# Substitutions in a minibinder against SdhE

The target is the FAD assembly factor SdhE from Pseudomonadota.

Target sequence: MDERRSERARLRWRCRRGTRELDTLLVSFFDRHFLSLPDAEKRLFRQLLELPDPDLHDYLFGWHETTDPAMARLLERIRAL

Starting binder: PSPRIRRALRIARRLLEQIRREVATEAQRRELRRAQKNYGLYQRFAESGIFDEETLLNLLAQRERRLRRFLARVRRAAAQ

The two are predicted to dock like this:
Amino acid sequence: MDERRSERARLRWRCRRGTRELDTLLVSFFDRHFLSLPDAEKRLFRQLLELPDPDLHDYLFGWHETTDPAMARLLERIRAL
Amino acid sequence: PSPRIRRALRIARRLLEQIRREVATEAQRRELRRAQKNYGLYQRFAESGIFDEETLLNLLAQRERRLRRFLARVRRAAAQ
Repeated sequence: MDERRSERARLRWRCRRGTRELDTLLVSFFDRHFLSLPDAEKRLFRQLLELPDPDLHDYLFGWHETTDPAMARLLERIRAL
Repeated sequence: PSPRIRRALRIARRLLEQIRREVATEAQRRELRRAQKNYGLYQRFAESGIFDEETLLNLLAQRERRLRRFLARVRRAAAQ
């Protein structure tokens, strides 16, 4: 129980990238939706957070497209909050 | 959206139209289609109010810079 709460807190901290636009999408999405995501989408969200900020920005704000349909759906959910 | 946001969106739309008139290769047309899709995303951000005005204006300024770089690349290719 404490381990899962600690992991969730660490993951939420990783959503804070230090720019207003990224923080708005990522922290809000995490707080609203992460716990209710299927495990596969939770794993995709963790993968997304491992990207460097320029890449994460470009995926979220539409400058890069992913070829993975599941990641594309997740990105749309994040954009839609 | 505010008058400043509406103006920034109009600038982006006009840049896209200029690029559309000047693209010559299939690779450039693919890049244009992605940029047009991207414009739709920013319209949704403006309509939804998810970002405050300062944040959205900064995002639109970044987008404008990328569109101007794209147009410059298209023009350089045409001048070879």

All structures and binding effects here are model predictions, and experiments might show something different.

## R7A

The predicted effect of R7A on binding is neutral. Position 7, in the binder's first helix, makes no lasting contact with the target as either arginine or alanine. The starting sequence remains the working design.

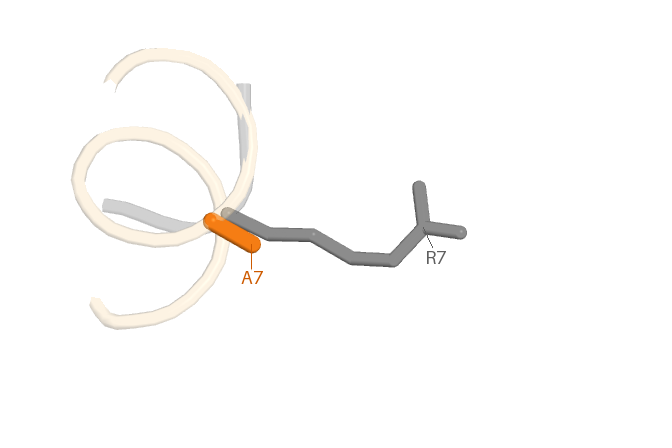
R7A has no target residue near enough to draw; the close-ups show old side chains in gray, new ones in orange and target residues in blue. Dashes in these pictures mark polar contacts in a single prediction; some don't hold up in repeat predictions, and the text doesn't count them.

## N38F

Between the working design and the N38F mutant, the model favors neither. In the binder's second helix, N38 hydrogen-bonds to the backbone of target F61 and G62 and rests against W63. Phenylalanine cannot make those bonds, but it touches all three residues and target R79. The added packing may offset the lost polar contacts. The substitution is not kept.

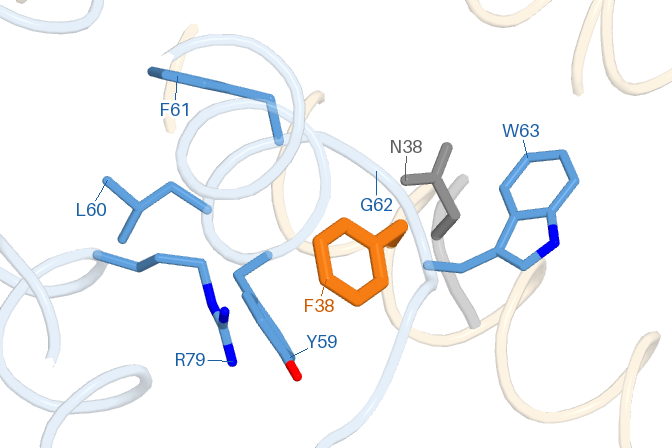
N38F with target F61, G62, W63 and R79.

## F51S

With F51S in place, predicted binding is far weaker. From the loop between the binder's second and third helices, F51 nestles against target E21, T24, L25 and F61. The serine mutant cannot be placed on the target with confidence. A small polar side chain probably leaves this largely nonpolar patch uncovered, so F51 stays.

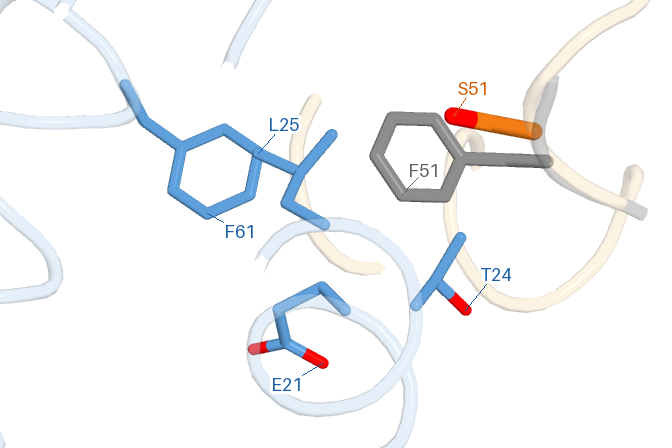
F51S, overlaid on the earlier pose, with target E21, T24, L25 and F61.

## N38I/L59Y

Given N38I/L59Y, the model expects greatly diminished binding. It finds no reliable pose, so the new contacts are unknown. Isoleucine cannot make N38's hydrogen bonds to the target backbone, while tyrosine may crowd the spot where L59, in the binder's third helix, meets target E21 and F61. Either could contribute, and both are dropped.

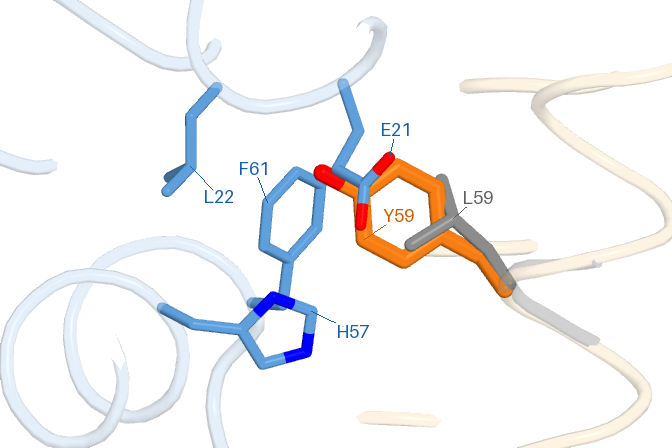
L59Y, overlaid on the earlier pose, with target E21, L22, H57 and F61.

## R34G

The R34G mutant is predicted to bind about as well as the working design. R34, in the binder's second helix, lies against target E65, whereas glycine only grazes G62 and W63. Neighboring binder residue A35 gains contact with W63. The arginine seems dispensable, but removing it brings no benefit, and it stays.

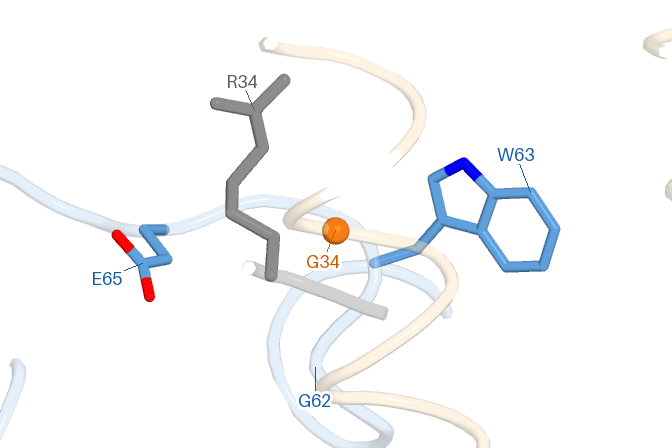
R34G with target G62, W63 and E65.

## R34F/D52S

The predicted effect of R34F/D52S is unfavorable. F34 keeps the contact with target E65 and spreads across G62, W63 and H64. In the binder's loop, serine gives up D52's salt bridge to target R20 and makes no steady contact in return. Since position 34 tolerated glycine, the lost bridge is a plausible cause, though a poorly suited phenylalanine cannot be excluded. Neither substitution is kept.

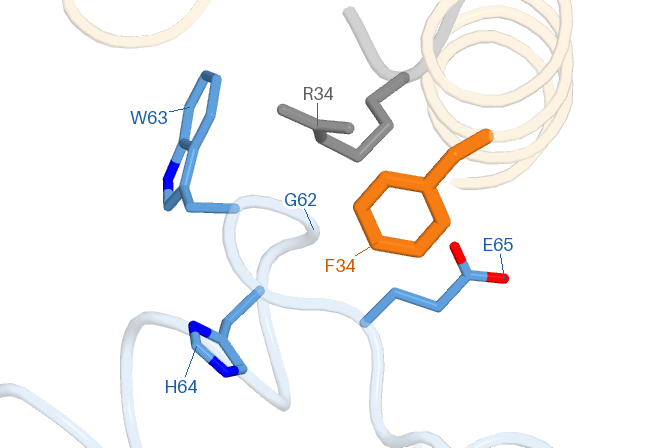
R34F with target G62, W63, H64 and E65.

## T55R

Against T55R, the working design is by far the better predicted binder. T55, in the binder's third helix, sits against target E21, and the mutant has no dependable pose. Arginine might seem a natural partner for that glutamate, but it may be too long for the space, and it brings positive charge near target R20. T55 stays.

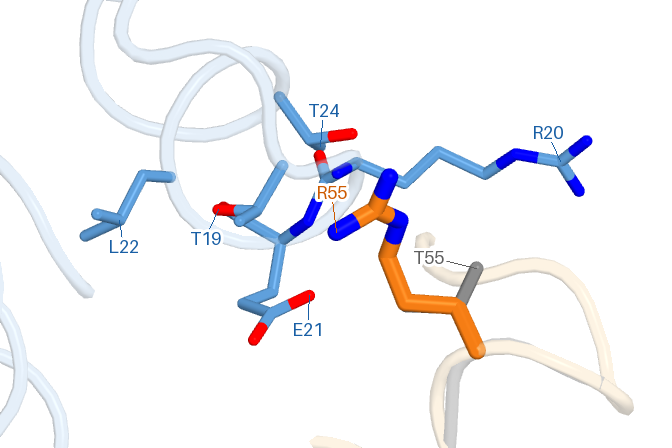
T55R, overlaid on the earlier pose, with target R20, E21 and T24.

## F51N/Q62Y

With F51N/Q62Y, binding is expected to be much weaker, and the model cannot settle on a pose. The binder loses both the ring that covered target E21, T24, L25 and F61 and the glutamine in its third helix that hydrogen-bonded to target H57. The F51S result suggests that a polar residue at 51 could be enough to explain this, leaving the effect of Q62Y unknown. Both are discarded.

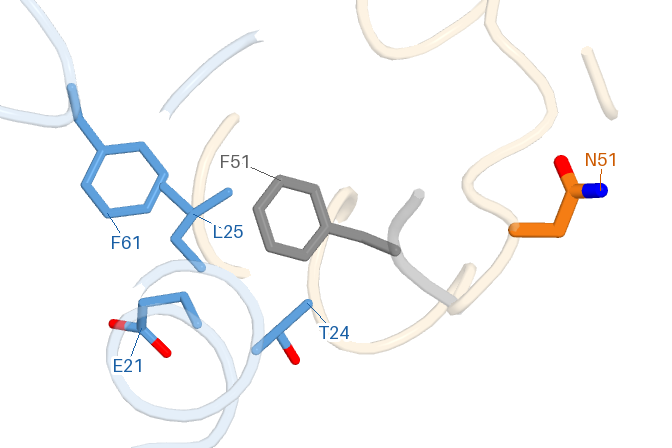
F51N, overlaid on the earlier pose, with target E21, T24, L25 and F61.

## N38Q

Given N38Q, the model expects essentially unaltered binding. The longer amide still hydrogen-bonds to the backbone of target F61 and touches W63, but it now leans on G62 without bonding to it. Together with N38F, this suggests that position 38 accepts more than one way of meeting this stretch of the target. The working design keeps N38.

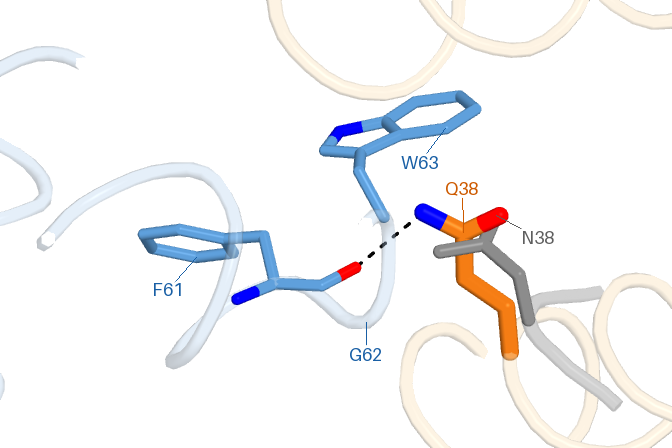
N38Q with target F61, G62 and W63.

## E53D

The E53D mutant is predicted to bind better. Neither acid at this position in the binder's third helix has a steady target contact, so direct contacts do not explain the gain. Elsewhere, binder R34 and A35 engage target W63, while binder L41, R44 and Q62 lose their interactions with target F61, E76 and H57, respectively. This mutant becomes the working design.

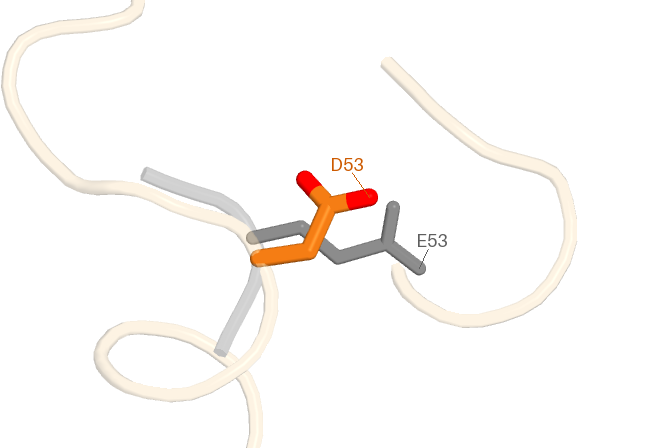
E53D, with no target residue near enough to draw.

## Q62E

The predicted effect of Q62E is favorable. In the working design, binder Q62 only brushes target E21 and H57. Glutamate settles against H57 and hydrogen-bonds to it, despite the like charge of nearby target D58. A carboxylate is a good acceptor for a histidine NH, which may account for the gain. Binder L41 and R44 also recover their lost contacts, while R34 and A35 let go of target W63. Q62E is carried forward alongside E53D.

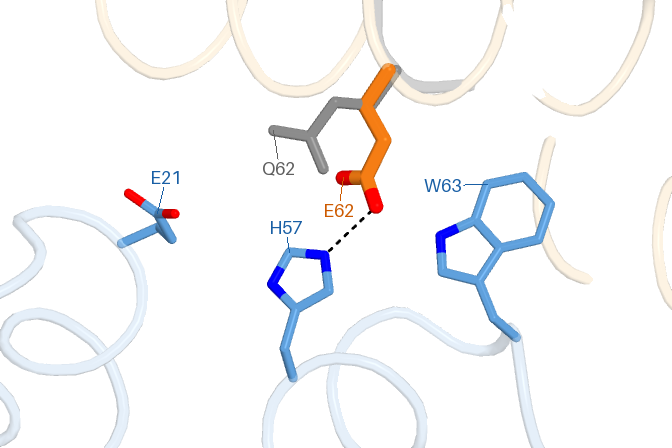
Q62E with target E21, H57 and W63.

## L59Q

Of the working design and the L59Q mutant, the model strongly favors the working design. Binder L59 lies against target E21 and F61. Glutamine hydrogen-bonds to E21 and H57 but gives up F61, and binder E62 loses its hold on H57. The new polar bonds appear to be a poor trade for leucine's fit against the aromatic ring. L59 stays.

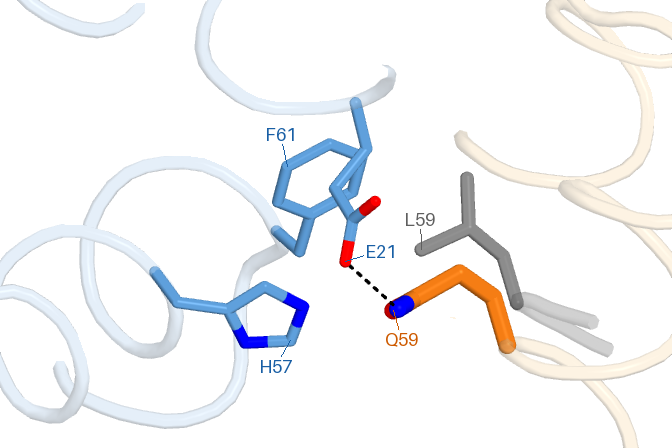
L59Q with target E21, H57 and F61.

## E31L/L41W

With E31L/L41W in place, predicted binding is stronger. Both positions are in the binder's second helix. E31 had no steady contact, but leucine reaches target W63, as binder A35 and L67 now do too. L41 touched target F61 and R79, while tryptophan rests on R79 alone, a reasonable partner for an aromatic ring. Binder Y42 gains a hydrogen bond to the backbone of target F61, and E62 loses H57.

More nonpolar cover for target W63 may explain the gain, but neither substitution is tested alone. Both join the working design.

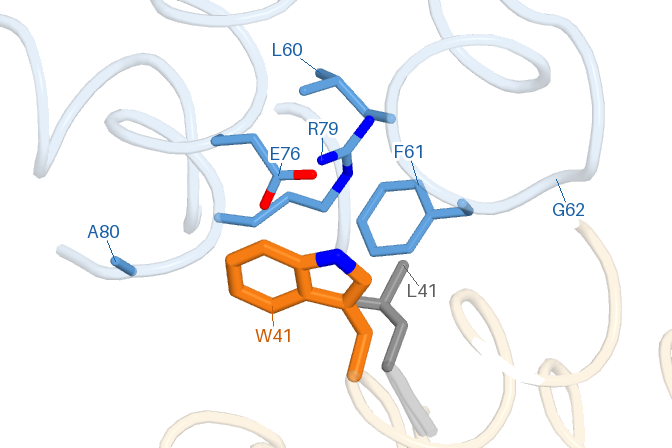
L41W with target F61, G62, E76 and R79.

## L59F

Given L59F, the model expects sharply diminished binding. Like leucine, phenylalanine contacts target E21 and F61, but binder T55 loses E21, and binder R63 gains a hydrogen bond to the backbone of F61. These contacts do not account for so large a drop. Along with L59Q, the result suggests that the site needs leucine's size and shape as well as its nonpolar character. L59 is retained.

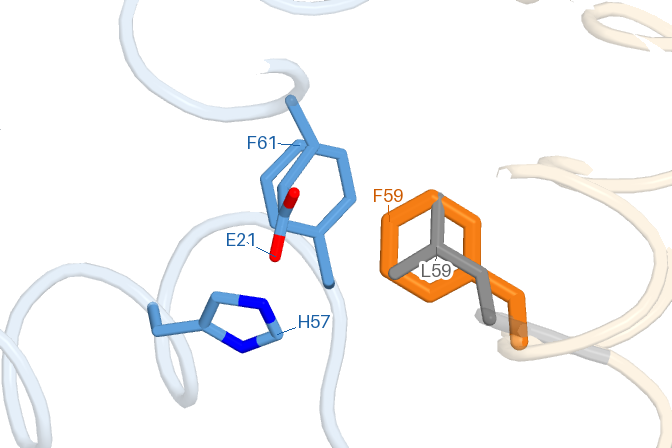
L59F with target E21, H57 and F61.

## K37R

The K37R mutant is predicted to be about equivalent to the working design. K37, in the binder's second helix, forms a salt bridge with target E76, and arginine forms one with target E65 instead. Swapping one acidic partner for another seems an even exchange, and K37 stays.

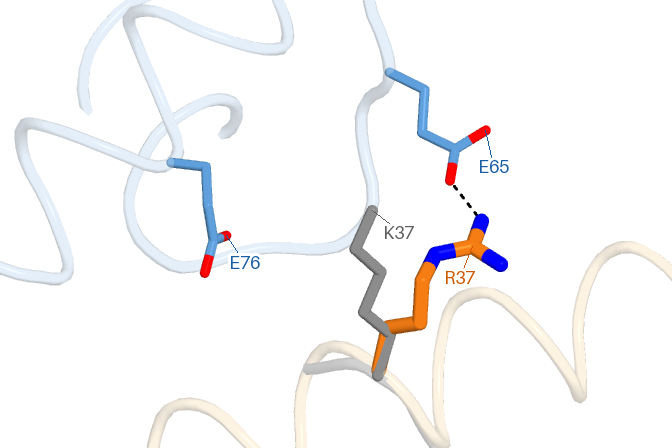
K37R with target E65 and E76.

## F45W/R63Y

The predicted effect of F45W/R63Y is unfavorable. F45, in the binder's second helix, touches target F61. Tryptophan keeps that contact, reaches L25 and R79, and hydrogen-bonds to the R79 backbone. In the third helix, binder R63 only skims target F61, G62 and W63, whereas tyrosine lies against W63.

However, binder L31 and A35 lose target W63, and N38 loses its bond to target G62. The bulkier rings may disturb the existing fit, though their separate effects are unknown. Neither is kept.

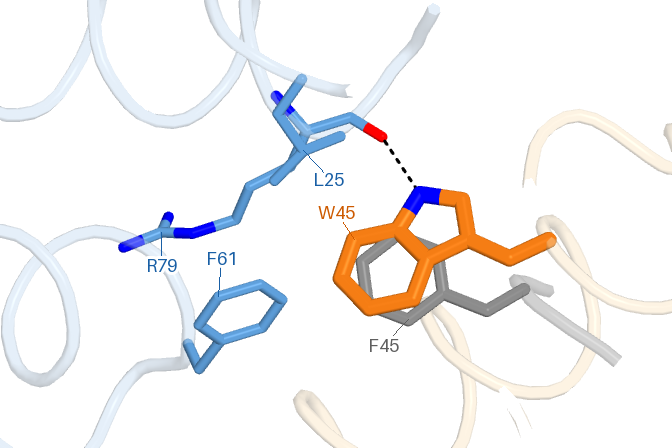
F45W with target L25, F61 and R79.

## The final design: E31L/L41W/E53D/Q62E

The best design overall carries E31L/L41W/E53D/Q62E. It is predicted to bind far better than the starting sequence, and its interface is modelled with confidence.

Final binder: PSPRIRRALRIARRLLEQIRREVATEAQRRLLRRAQKNYGWYQRFAESGIFDDETLLNLLAERERRLRRFLARVRRAAAQ

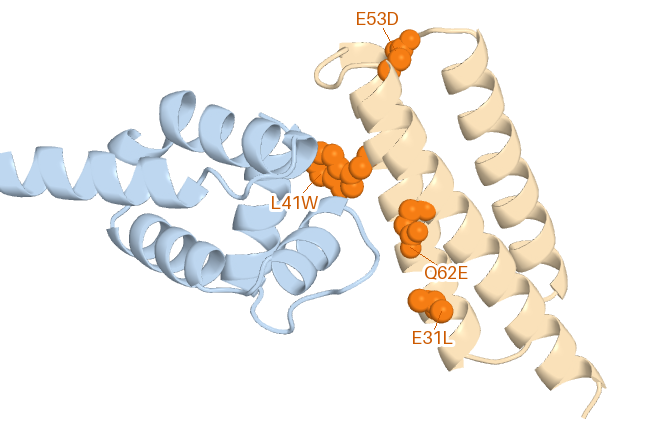
The final complex, with the target in pale blue, the binder in pale orange and the side chains that differ from the start as orange spheres.

## What SdhE wants from a binder

The predictions favor a close nonpolar fit around target F61, supplied by binder F45, F51 and L59. Position 51 appears to need a large nonpolar side chain that also covers target E21, T24 and L25. Leucine is preferred at 59, and the compact threonine at 55 suits its place against target E21.

Target W63 offers a second patch, covered in the final model by binder L31, A35, N38, R66, L67 and F70, while binder W41 rests on target R79. Binder N38 and Y42 hydrogen-bond to the target backbone at F61, although position 38 tolerates glutamine or phenylalanine.

The favored designs have a positive residue at 37 for target E76 or E65, and an aspartate at 52 for target R20, though the value of that aspartate is not isolated. D53 and E62 each improve predicted binding, yet neither holds a steady target contact in the final model.

The predictions argue against small polar residues at 51, arginine at 55, and glutamine or an aromatic ring at 59. Extra contacts alone are a poor guide: both R34F/D52S and F45W/R63Y add some and are still predicted to bind less well.